The target is an archaeal sulfurtransferase of the TusA family, or possibly one domain of it. The site considered here spans helices and their neighbouring loops.

Target sequence: MVEVLDCKGMMCPMPIVQLAKKMRTMKVGDELELLSDDVGSREDVPSWCQRTGNQLVEAKESGGVFSYRIRKLK

The binder is an antibody Fv, starting from: VH: EVQLVESGAEVVKPGASVKMSCKASGYDLEYYYTHWIKQTPGQGLEWIGAILPLLDRTSYTQKFKVKATLTSDKSSSTAYMQLSSLTSEDSAVYFCARLALNKHDPETYWGQGTSVTVSS VL: DIVMTQSPASLTVSLGQRATISCRASKSLLYKGNNFLHWYQQRPGQPPKLLIYLASNLASGVPARFNGSGSGTDFTLNIHPVEEEDAATYYCQHALEMPYTFGSGTKLEIK

Co-folded model of the target and the binder:
């Protein structure tokens, strides 16, 4: 189950705040796609995933938009 | 219903410290910045700083970096501000607030203010 | 720090007329299509109340006679028609990067 969390237009750290809030409502094993156009997310998203023990499955960039697919492990 | 309830008025002597509280209800304090704002009579609003418990992050206006210390307690849903080495210039009303940050969270909530009077 | 310059400091307006309040930022507040500028109303003895967020969006429960406009560094709050209940002090605030500084305030009086 992949849901899109659109955080374009948000500055760091707000995409991470939204990610954390959304993950709280998800079940272990669920995935989401986070969209951000803030370059700080390129460091913040992997760091948050590592710190919280969740999986960054994929990270892509196209046209100034970063897409992160994240799986809830905990 | 979202509410921020601040601690009561303080009358203190110069050189002392004061620690005021801001109890949040109706939401999880961990996921939101709690902002602190100073207002002196005849002067406007002055942003002091903010704390985001989720990321263990604090930020301060340079003027207040030594003067103010922001903390929070998740179990009591309470944010705190301590002001140190008080002078008469610190006499003011201090608000805590959850402020609008973006189009996804446009709501604001303010405490009623804590009055601090520094007198000799 | 971004300096917010607000004018006028005070304003007296007849009931039913237009009040216009200006706010200028020392740096552009435009980021990825949004202007990070907010307007607040503060009545005596009360905490501030949000009126306008992101330069032009009306906050919940705020009457349409409040209008925010502008982009980049120059912003305007218009109140038309002015009503008795609008007697208050108005502040702009940016939310681009911390510290989130305020303008000096504009006291609106109704005659």
């Amino acid at each position: 189950m992949v849901e899109v969390l659109d955080c374009k237009g948000m500055m760091c750290p707000m995409p991470i705040v939204q990610l954390a809030k959304k993950m709280r409502t998800m079940k272990v094993g669920d995935e989401l796609e986070l969209l951000s156009d803030d370059v700080g997310s390129r460091e913040d998203v992997p760091s948050w995933c590592q710190r919280t023990g969740n999986q960054l499955v994929e990270a892509k960039e196209s046209g100034g938009v970063f897409s992160y697919r994240i799986r809830k492990l905990k | 219903e979202v509410q921020l309830v601040e601690s009561g008025a303080e009358v203190v002597k110069p050189g002392a410290s004061v620690k005021m509280s801001c109890k949040a209800s109706g939401y999880d304090l961990e996921y939101y910045y709690t902002h602190w704002i100073k207002q002196t009579p005849g002067q406007g609003l002055e942003w002091i700083g903010a704390i985001l418990p989720l990321l263990d992050r604090t930020s301060y206006t340079q003027k207040f970096k030594v003067k103010a210390t922001l903390t929070s307690d998740k179990s009591s849903s309470t944010a705190y501000m301590q002001l140190s080495s008080l002078t008469s210039e610190d006499s003011a009303v201090y608000f805590c607030a959850r402020l609008a940050l973006n189009k996804h969270d446009p709501e604001t909530y303010w405490g009623q203010g804590t009055s601090v009077t520094v007198s000799s | 720090d971004i300096v917010m310059t607000q004018s006028p400091a005070s304003l007296t307006v007849s009931l039913g007329q237009r009040a216009t309040i200006s706010c200028r930022a020392s740096k552009s507040l435009l980021y990825k299509g949004n202007n990070f500028l907010h307007w607040y109303q503060q009545r005596p003895g009360q905490p501030p109340k949000l009126l306008i967020y992101l330069a032009s969006n009306l906050a919940s429960g705020v009457p349409a006679r409040f209008n925010g406009s502008g982009s980049g560094t120059d912003f305007t709050l218009n109140i038309h028609p002015v009503e008795e209940e609008d007697a208050a002090t108005y502040y702009c605030q940016h939310a681009l990067e911390m510290p989130y500084t305020f303008g000096s305030g504009t006291k609106l009086e109704i005659k």

H: and L: mark the binder's heavy and light chains, each numbered sequentially, and unprefixed residues belong to the target. All structures and binding effects are computed rather than measured, so they may be mistaken. Each variant is made from, and compared with, the best design so far, called the working design.

Is the L:Lys32Val variant predicted to strengthen or weaken binding to the target?

Result: It is predicted to strengthen it greatly, and becomes the working design. The starting antibody cannot be placed reliably on the target, whereas this variant can, with its CDR-L1 valine resting against Asp37. Without earlier contacts to compare, the reason for the gain is unclear.

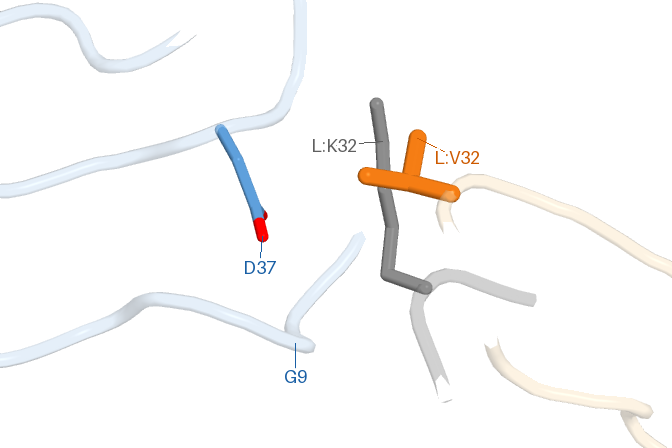
L:Lys32Val is shown near Gly9 and Asp37, with the old side chain gray, the new one orange and target residues blue. In every panel, a dashed line is a polar contact in that particular model; the text goes by what most predictions agree on, which may be fewer bonds.

Does the variant with H:Leu52Phe, L:Tyr31Lys and L:Val32Lys bind less well than the working design?

Result: No, it is predicted to bind better, and all three mutations are kept. In CDR-H2, H:Leu52 reaches only Val17, while the larger phenylalanine covers Pro13, Ile16 and Val17, a nonpolar patch that plausibly suits a ring. Replacing L:Tyr31 gives up contact with Met11 and a hydrogen bond to Asp38, while the restored L:Lys32 hydrogen-bonds to the Asp37 backbone.

The pose also shifts: H:Leu54 gains Ile16 and Trp48, and H:Glu30 replaces H:Asp28 in a salt bridge with Arg24. No single mutation can be credited.

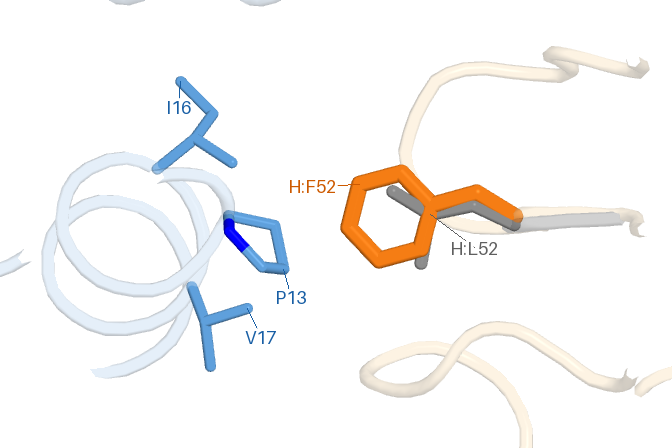
H:Leu52Phe is shown with Pro13, Ile16 and Val17, the old binder laid onto the new pose.

Does L:Asn34Tyr confer improved recognition of the target?

Result: No; predicted recognition is essentially unaffected, so asparagine stays. Tyrosine turns a glancing CDR-L1 contact with Met11 into real packing, but added contact need not bring a benefit.

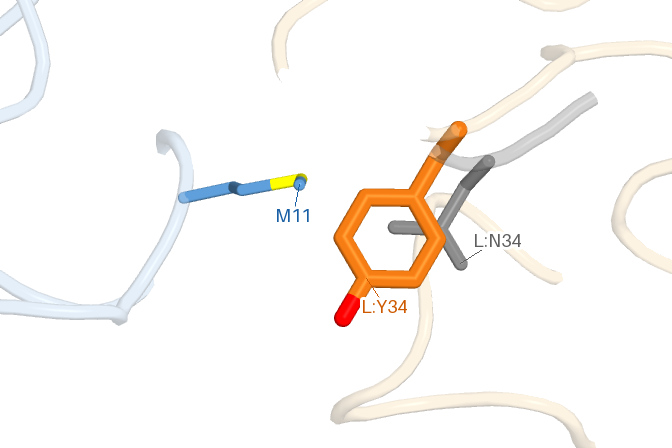
L:Asn34Tyr is shown beside Met11.

Will the target be bound less tightly after H:Phe52Leu, H:Thr58Ile, H:Asn102Ser and L:Tyr100Trp?

Result: Yes, far less tightly in the prediction, and the variant is dropped. H:Leu52 keeps Pro13 but loses Ile16 and Val17. In CDR-H3, H:Ser102 lacks the asparagine's contact with Met11 and its hydrogen bond to the Cys12 backbone. The other two positions make no lasting target contact before or after, so these losses are the likelier causes.

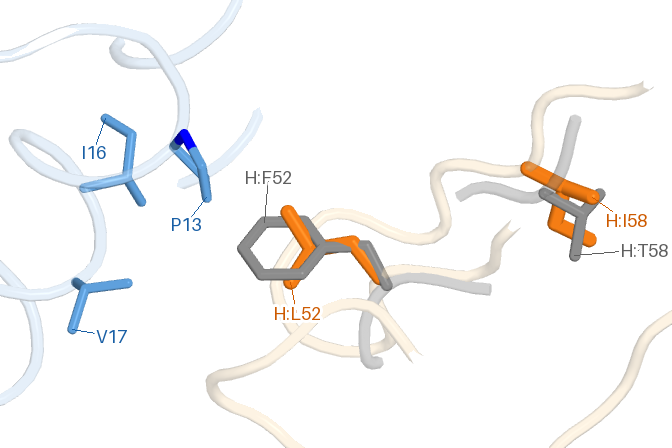
H:Phe52Leu and H:Thr58Ile are shown with Pro13, Ile16 and Val17.

Is the H:Tyr31Ser variant predicted to strengthen or weaken binding?

Result: It is predicted to weaken it sharply, so tyrosine stays. This CDR-H1 residue lies against Val17 and Lys21 and hydrogen-bonds to Arg24. Serine keeps a hydrogen bond but loses the packing, and H:Leu54 also leaves Val17 and Ala20. The ring's broad surface therefore seems to supply something a small polar side chain cannot.

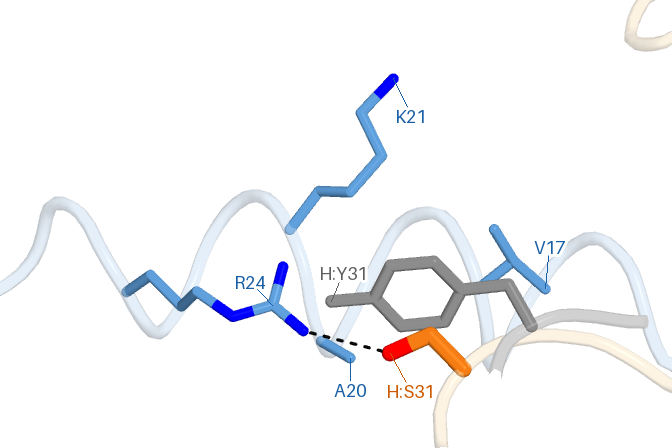
H:Tyr31Ser is shown with Val17, Ala20, Lys21 and Arg24.

Does the variant with H:Pro53Lys, H:Leu54His, H:Asp56Ser and L:Phe36Ile bind less well than the working design?

Result: Yes, predicted binding is far poorer, and it is discarded. No dependable pose emerges, so only the old contacts offer clues. H:Leu54 sits among Ile16, Val17, Ala20 and Trp48, where the more polar histidine may fit poorly, and serine cannot reproduce the salt bridge from H:Asp56 to Arg51. Losing the rigid proline or the phenylalanine beside Met11 could also contribute.

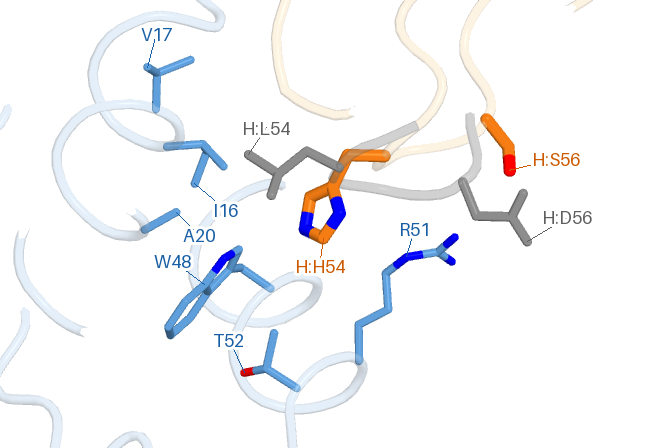
H:Leu54His and H:Asp56Ser are shown with Ile16, Val17, Ala20, Trp48 and Arg51.

Do H:Phe52Leu, H:Asn102Ser and L:Phe36Leu confer improved recognition?

Result: No, predicted recognition worsens greatly, and the working design stands. L:Leu36 maintains contact with Met11, but H:Leu52 again misses Ile16 and Val17, and H:Ser102 again disengages from Met11 and Cys12. The repetition casts suspicion on this heavy-chain pair without separating its members.

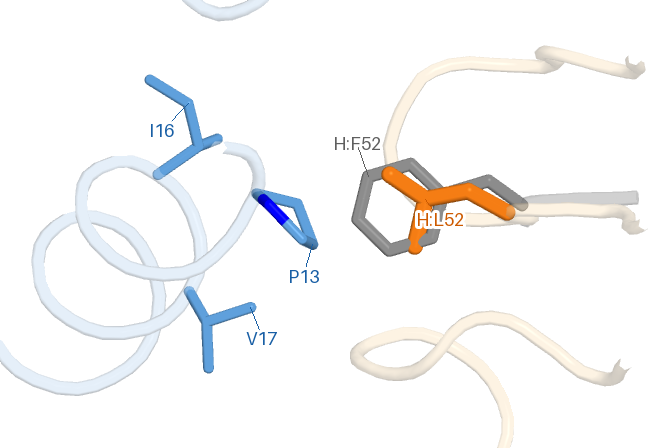
H:Phe52Leu is shown with Pro13, Ile16 and Val17.

Will the target be bound less tightly after H:Tyr31Leu, L:Lys31Met and L:Phe36Tyr?

Result: Yes, modelled binding is weaker, and none is kept. H:Leu31 touches Lys21 and Arg24 but lacks the tyrosine's Val17 contact and its hydrogen bond to Arg24. L:Met31, like the lysine, finds no steady partner, and L:Tyr36 still meets Met11. The heavy-chain mutation is thus the likeliest cause, though it is not isolated.

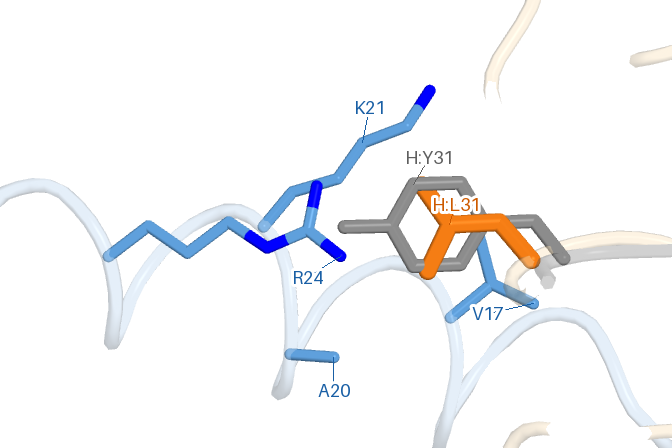
H:Tyr31Leu is shown with Val17, Ala20, Lys21 and Arg24.

Is the H:Arg57Pro variant predicted to strengthen or weaken binding?

Result: It is predicted to weaken it severely, leaving no reliable pose, so arginine stays. This CDR-H2 residue forms a salt bridge with Asp44. Proline both removes the positive charge and restricts the backbone, and either effect could be responsible.

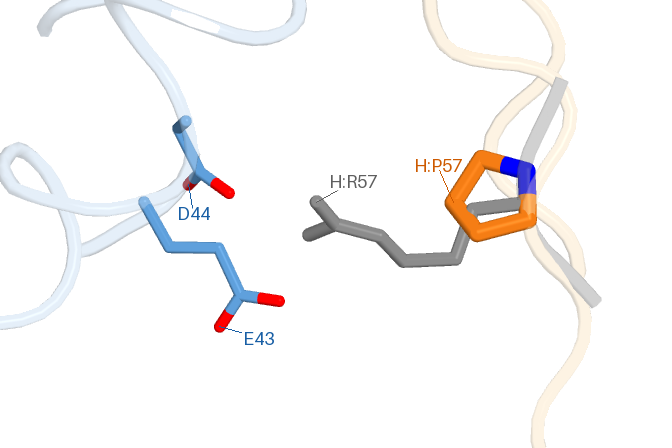
H:Arg57Pro is shown with Glu43 and Asp44.

Does the variant with H:Leu101Lys, H:Asn102Ser, L:Asn34Gln and L:Phe36Leu bind less well than the working design?

Result: No, it is predicted to bind better, and all four mutations carry forward. H:Leu101 only grazes Pro13, whereas lysine lies against Met11 and Cys12, perhaps using its long hydrocarbon stem. L:Gln34 reaches Met11 more fully than the shorter asparagine, while H:Ser102 and L:Leu36 also touch it.

Elsewhere, H:Asp105 gains Met14, L:Lys31 gains Met11, and L:Lys32 forms a salt bridge with Asp37. Enclosing Met11 may help outweigh the loss of hydrogen bonds to the Gly9 and Cys12 backbones and of the bridge from H:Glu30 to Arg24.

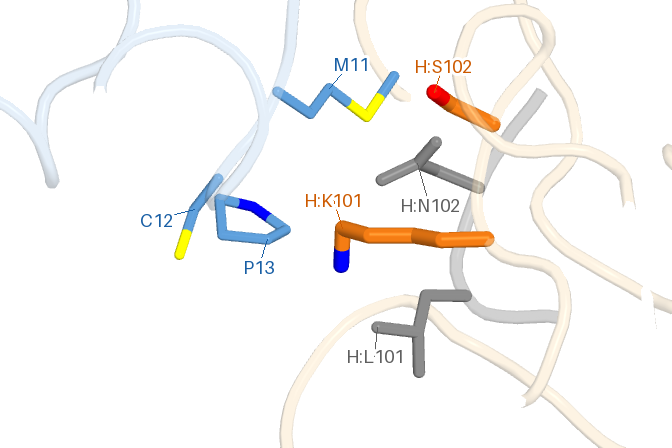
H:Asn102Ser and H:Leu101Lys are shown with Met11, Cys12 and Pro13.

Does L:Leu36Phe confer improved recognition of the target?

Result: No, predicted recognition worsens, so leucine stays. Both side chains touch Met11, but with phenylalanine H:Lys101 loses Met11 and Cys12, and H:His104 loses Met10. This single reversal supports leucine in the present setting, possibly because the bulkier ring crowds CDR-H3 away from the target loop.

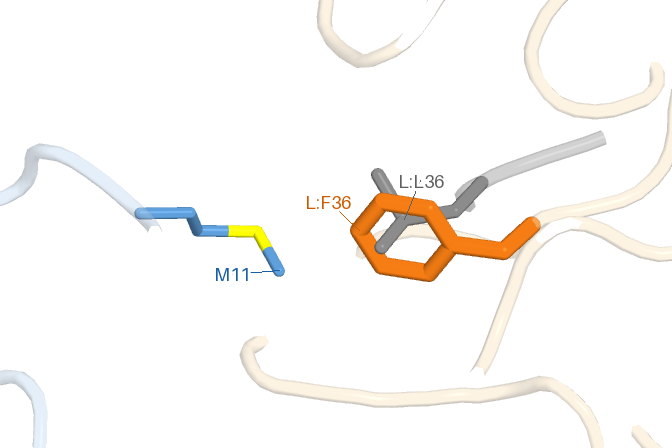
L:Leu36Phe is shown beside Met11.

Will the target be bound less tightly after H:Glu30Tyr, H:Leu54Val, H:Leu55Phe and H:Ser102Arg?

Result: Yes, it is expected to be bound far less tightly. The variant has no trustworthy pose and is set aside. In the working design, both leucines contact Ile16 and Trp48. Their replacements remain hydrophobic, so shape may matter here, although a large, charged arginine beside Met11 is another possible cause. H:Glu30 has no steady contact to lose.

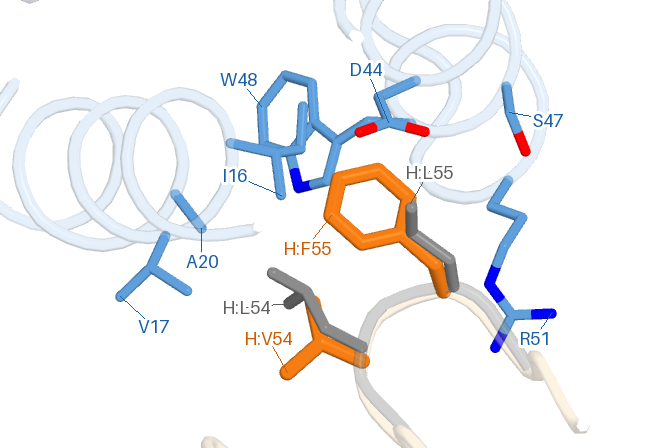
H:Leu55Phe and H:Leu54Val are laid onto the earlier design's pose near Ile16, Val17, Asp44 and Trp48.

Is the variant with H:Leu55Glu, H:Arg57Leu and H:Ser102Asn predicted to strengthen or weaken binding?

Result: It is predicted to weaken it greatly and is dropped, with its placement uncertain. H:Leu55 normally lies against Ile16, Asp44, Ser47 and Trp48, while H:Arg57 pairs with Glu43 and Asp44. Adding a negative charge and removing a positive one beside these acids probably creates repulsion. The part played by H:Asn102 is unresolved.

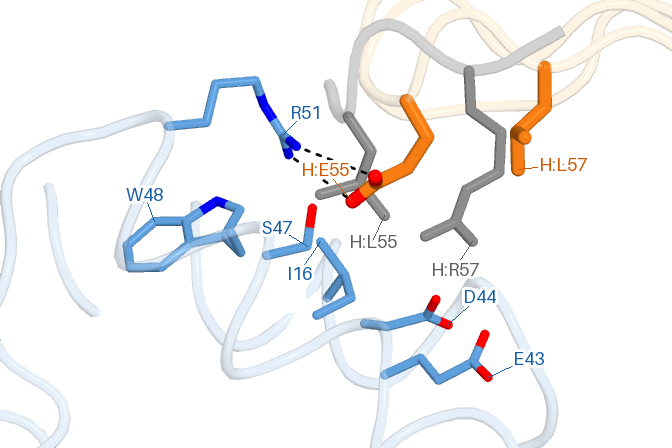
H:Leu55Glu and H:Arg57Leu are shown with Ile16, Glu43, Asp44 and Trp48.

Does the variant with H:Asp28Leu, H:Leu55Ile, H:Asp56Glu and L:Leu36Lys bind less well than the working design?

Result: Yes, far less well by prediction, and it is not kept. No convincing pose is available to explain why. Isoleucine changes the branching beside Trp48, glutamate lengthens the partner of Arg51, and lysine brings charge next to Met11. Any could matter, whereas H:Asp28 only brushes Arg24.

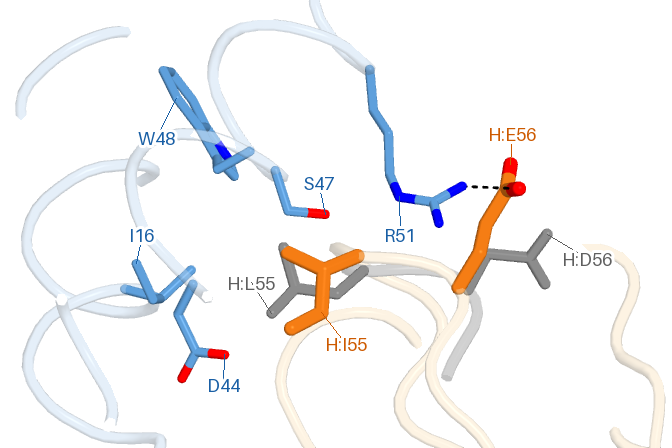
H:Leu55Ile and H:Asp56Glu are shown with Ile16, Asp44, Trp48 and Arg51.

Does H:Asp105Asn confer improved recognition of the target?

Result: No; predicted recognition stays about the same, and aspartate remains. The similarly sized asparagine also rests against Met14, suggesting that this contact does not need a charge.

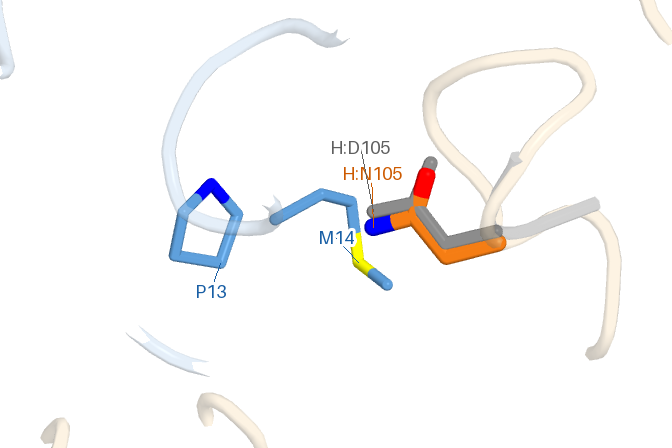
H:Asp105Asn is shown with Pro13 and Met14.

Will the target be bound less tightly after H:Tyr32Val, H:Pro53Gly, H:Asp56Gln and H:Arg57Lys?

Result: No, about equally tightly in the prediction, so the working design is unchanged. The tyrosine and proline have only marginal contacts to lose, with Lys21 and Arg51 respectively. H:Gln56 stays against Arg51 without the salt bridge, and H:Lys57 pairs with Asp44 but not Glu43. Those lost bridges appear dispensable in this combination.

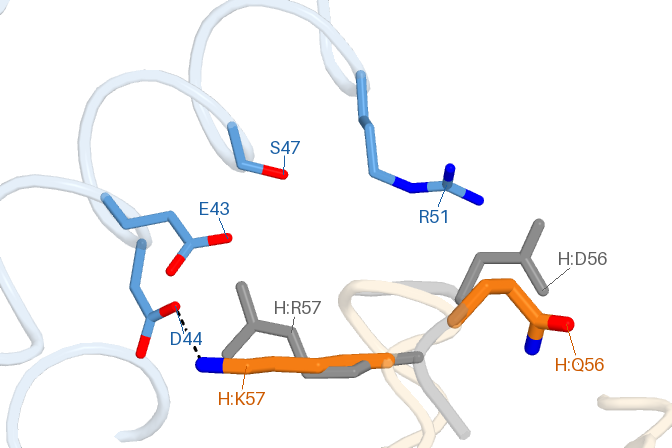
H:Arg57Lys and H:Asp56Gln are shown with Glu43, Asp44, Ser47 and Arg51.

Is the variant with H:Tyr32Asp, H:Phe52Met, H:His104Gln and L:Leu36Lys predicted to strengthen or weaken binding?

Result: It is predicted to weaken it greatly, cannot be positioned with confidence, and is discarded. It removes the ring covering Pro13, Ile16 and Val17, replaces the histidine touching Met10, and introduces charges near Lys21 and Met11. Disrupted nonpolar packing is a plausible cause, but the individual effects cannot be separated.

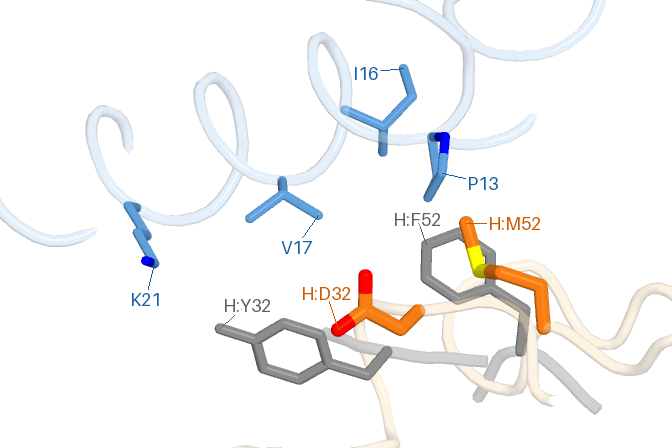
H:Phe52Met and H:Tyr32Asp are shown with Pro13, Ile16, Val17 and Lys21.

The best design overall carries H:Leu52Phe, H:Leu101Lys, H:Asn102Ser, L:Tyr31Lys, L:Asn34Gln and L:Phe36Leu, with L:Lys32 restored. It has a confidently modelled interface and is predicted to bind far better than the start.

Final sequence: VH: EVQLVESGAEVVKPGASVKMSCKASGYDLEYYYTHWIKQTPGQGLEWIGAIFPLLDRTSYTQKFKVKATLTSDKSSSTAYMQLSSLTSEDSAVYFCARLAKSKHDPETYWGQGTSVTVSS VL: DIVMTQSPASLTVSLGQRATISCRASKSLLKKGQNLLHWYQQRPGQPPKLLIYLASNLASGVPARFNGSGSGTDFTLNIHPVEEEDAATYYCQHALEMPYTFGSGTKLEIK

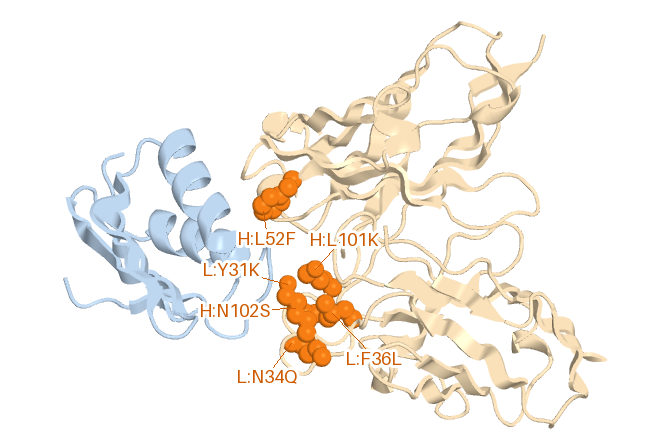
The whole final complex shows the target in pale blue, the binder in pale orange and side chains that differ from the start as orange spheres.

Against this target's helices, the predictions favor shape-matched hydrophobic residues: aromatic H:Phe52 over Pro13, Ile16 and Val17, H:Tyr31 along Val17 and Lys21, and H:Leu54 and H:Leu55 against Ile16 and Trp48. Of these, only the tyrosine is tested alone. They also favor a positive charge facing Asp44, supplied by H:Arg57 or apparently by lysine, while the charges of H:Asp56 and H:Asp105 seem optional.

At the loops, they favor surrounding Met11 with long, flexible side chains such as H:Lys101 and L:Gln34, alongside small H:Ser102 and aliphatic L:Leu36, with L:Lys32 reaching Asp37. They argue against shrinking H:Tyr31, replacing H:Arg57 with proline, or swapping L:Leu36 for phenylalanine in this arrangement. More tentatively, since the evidence comes from combined mutations, they argue against reshaping the CDR-H2 hydrophobic residues, placing an acid beside Asp44, or substituting lysine for L:Leu36.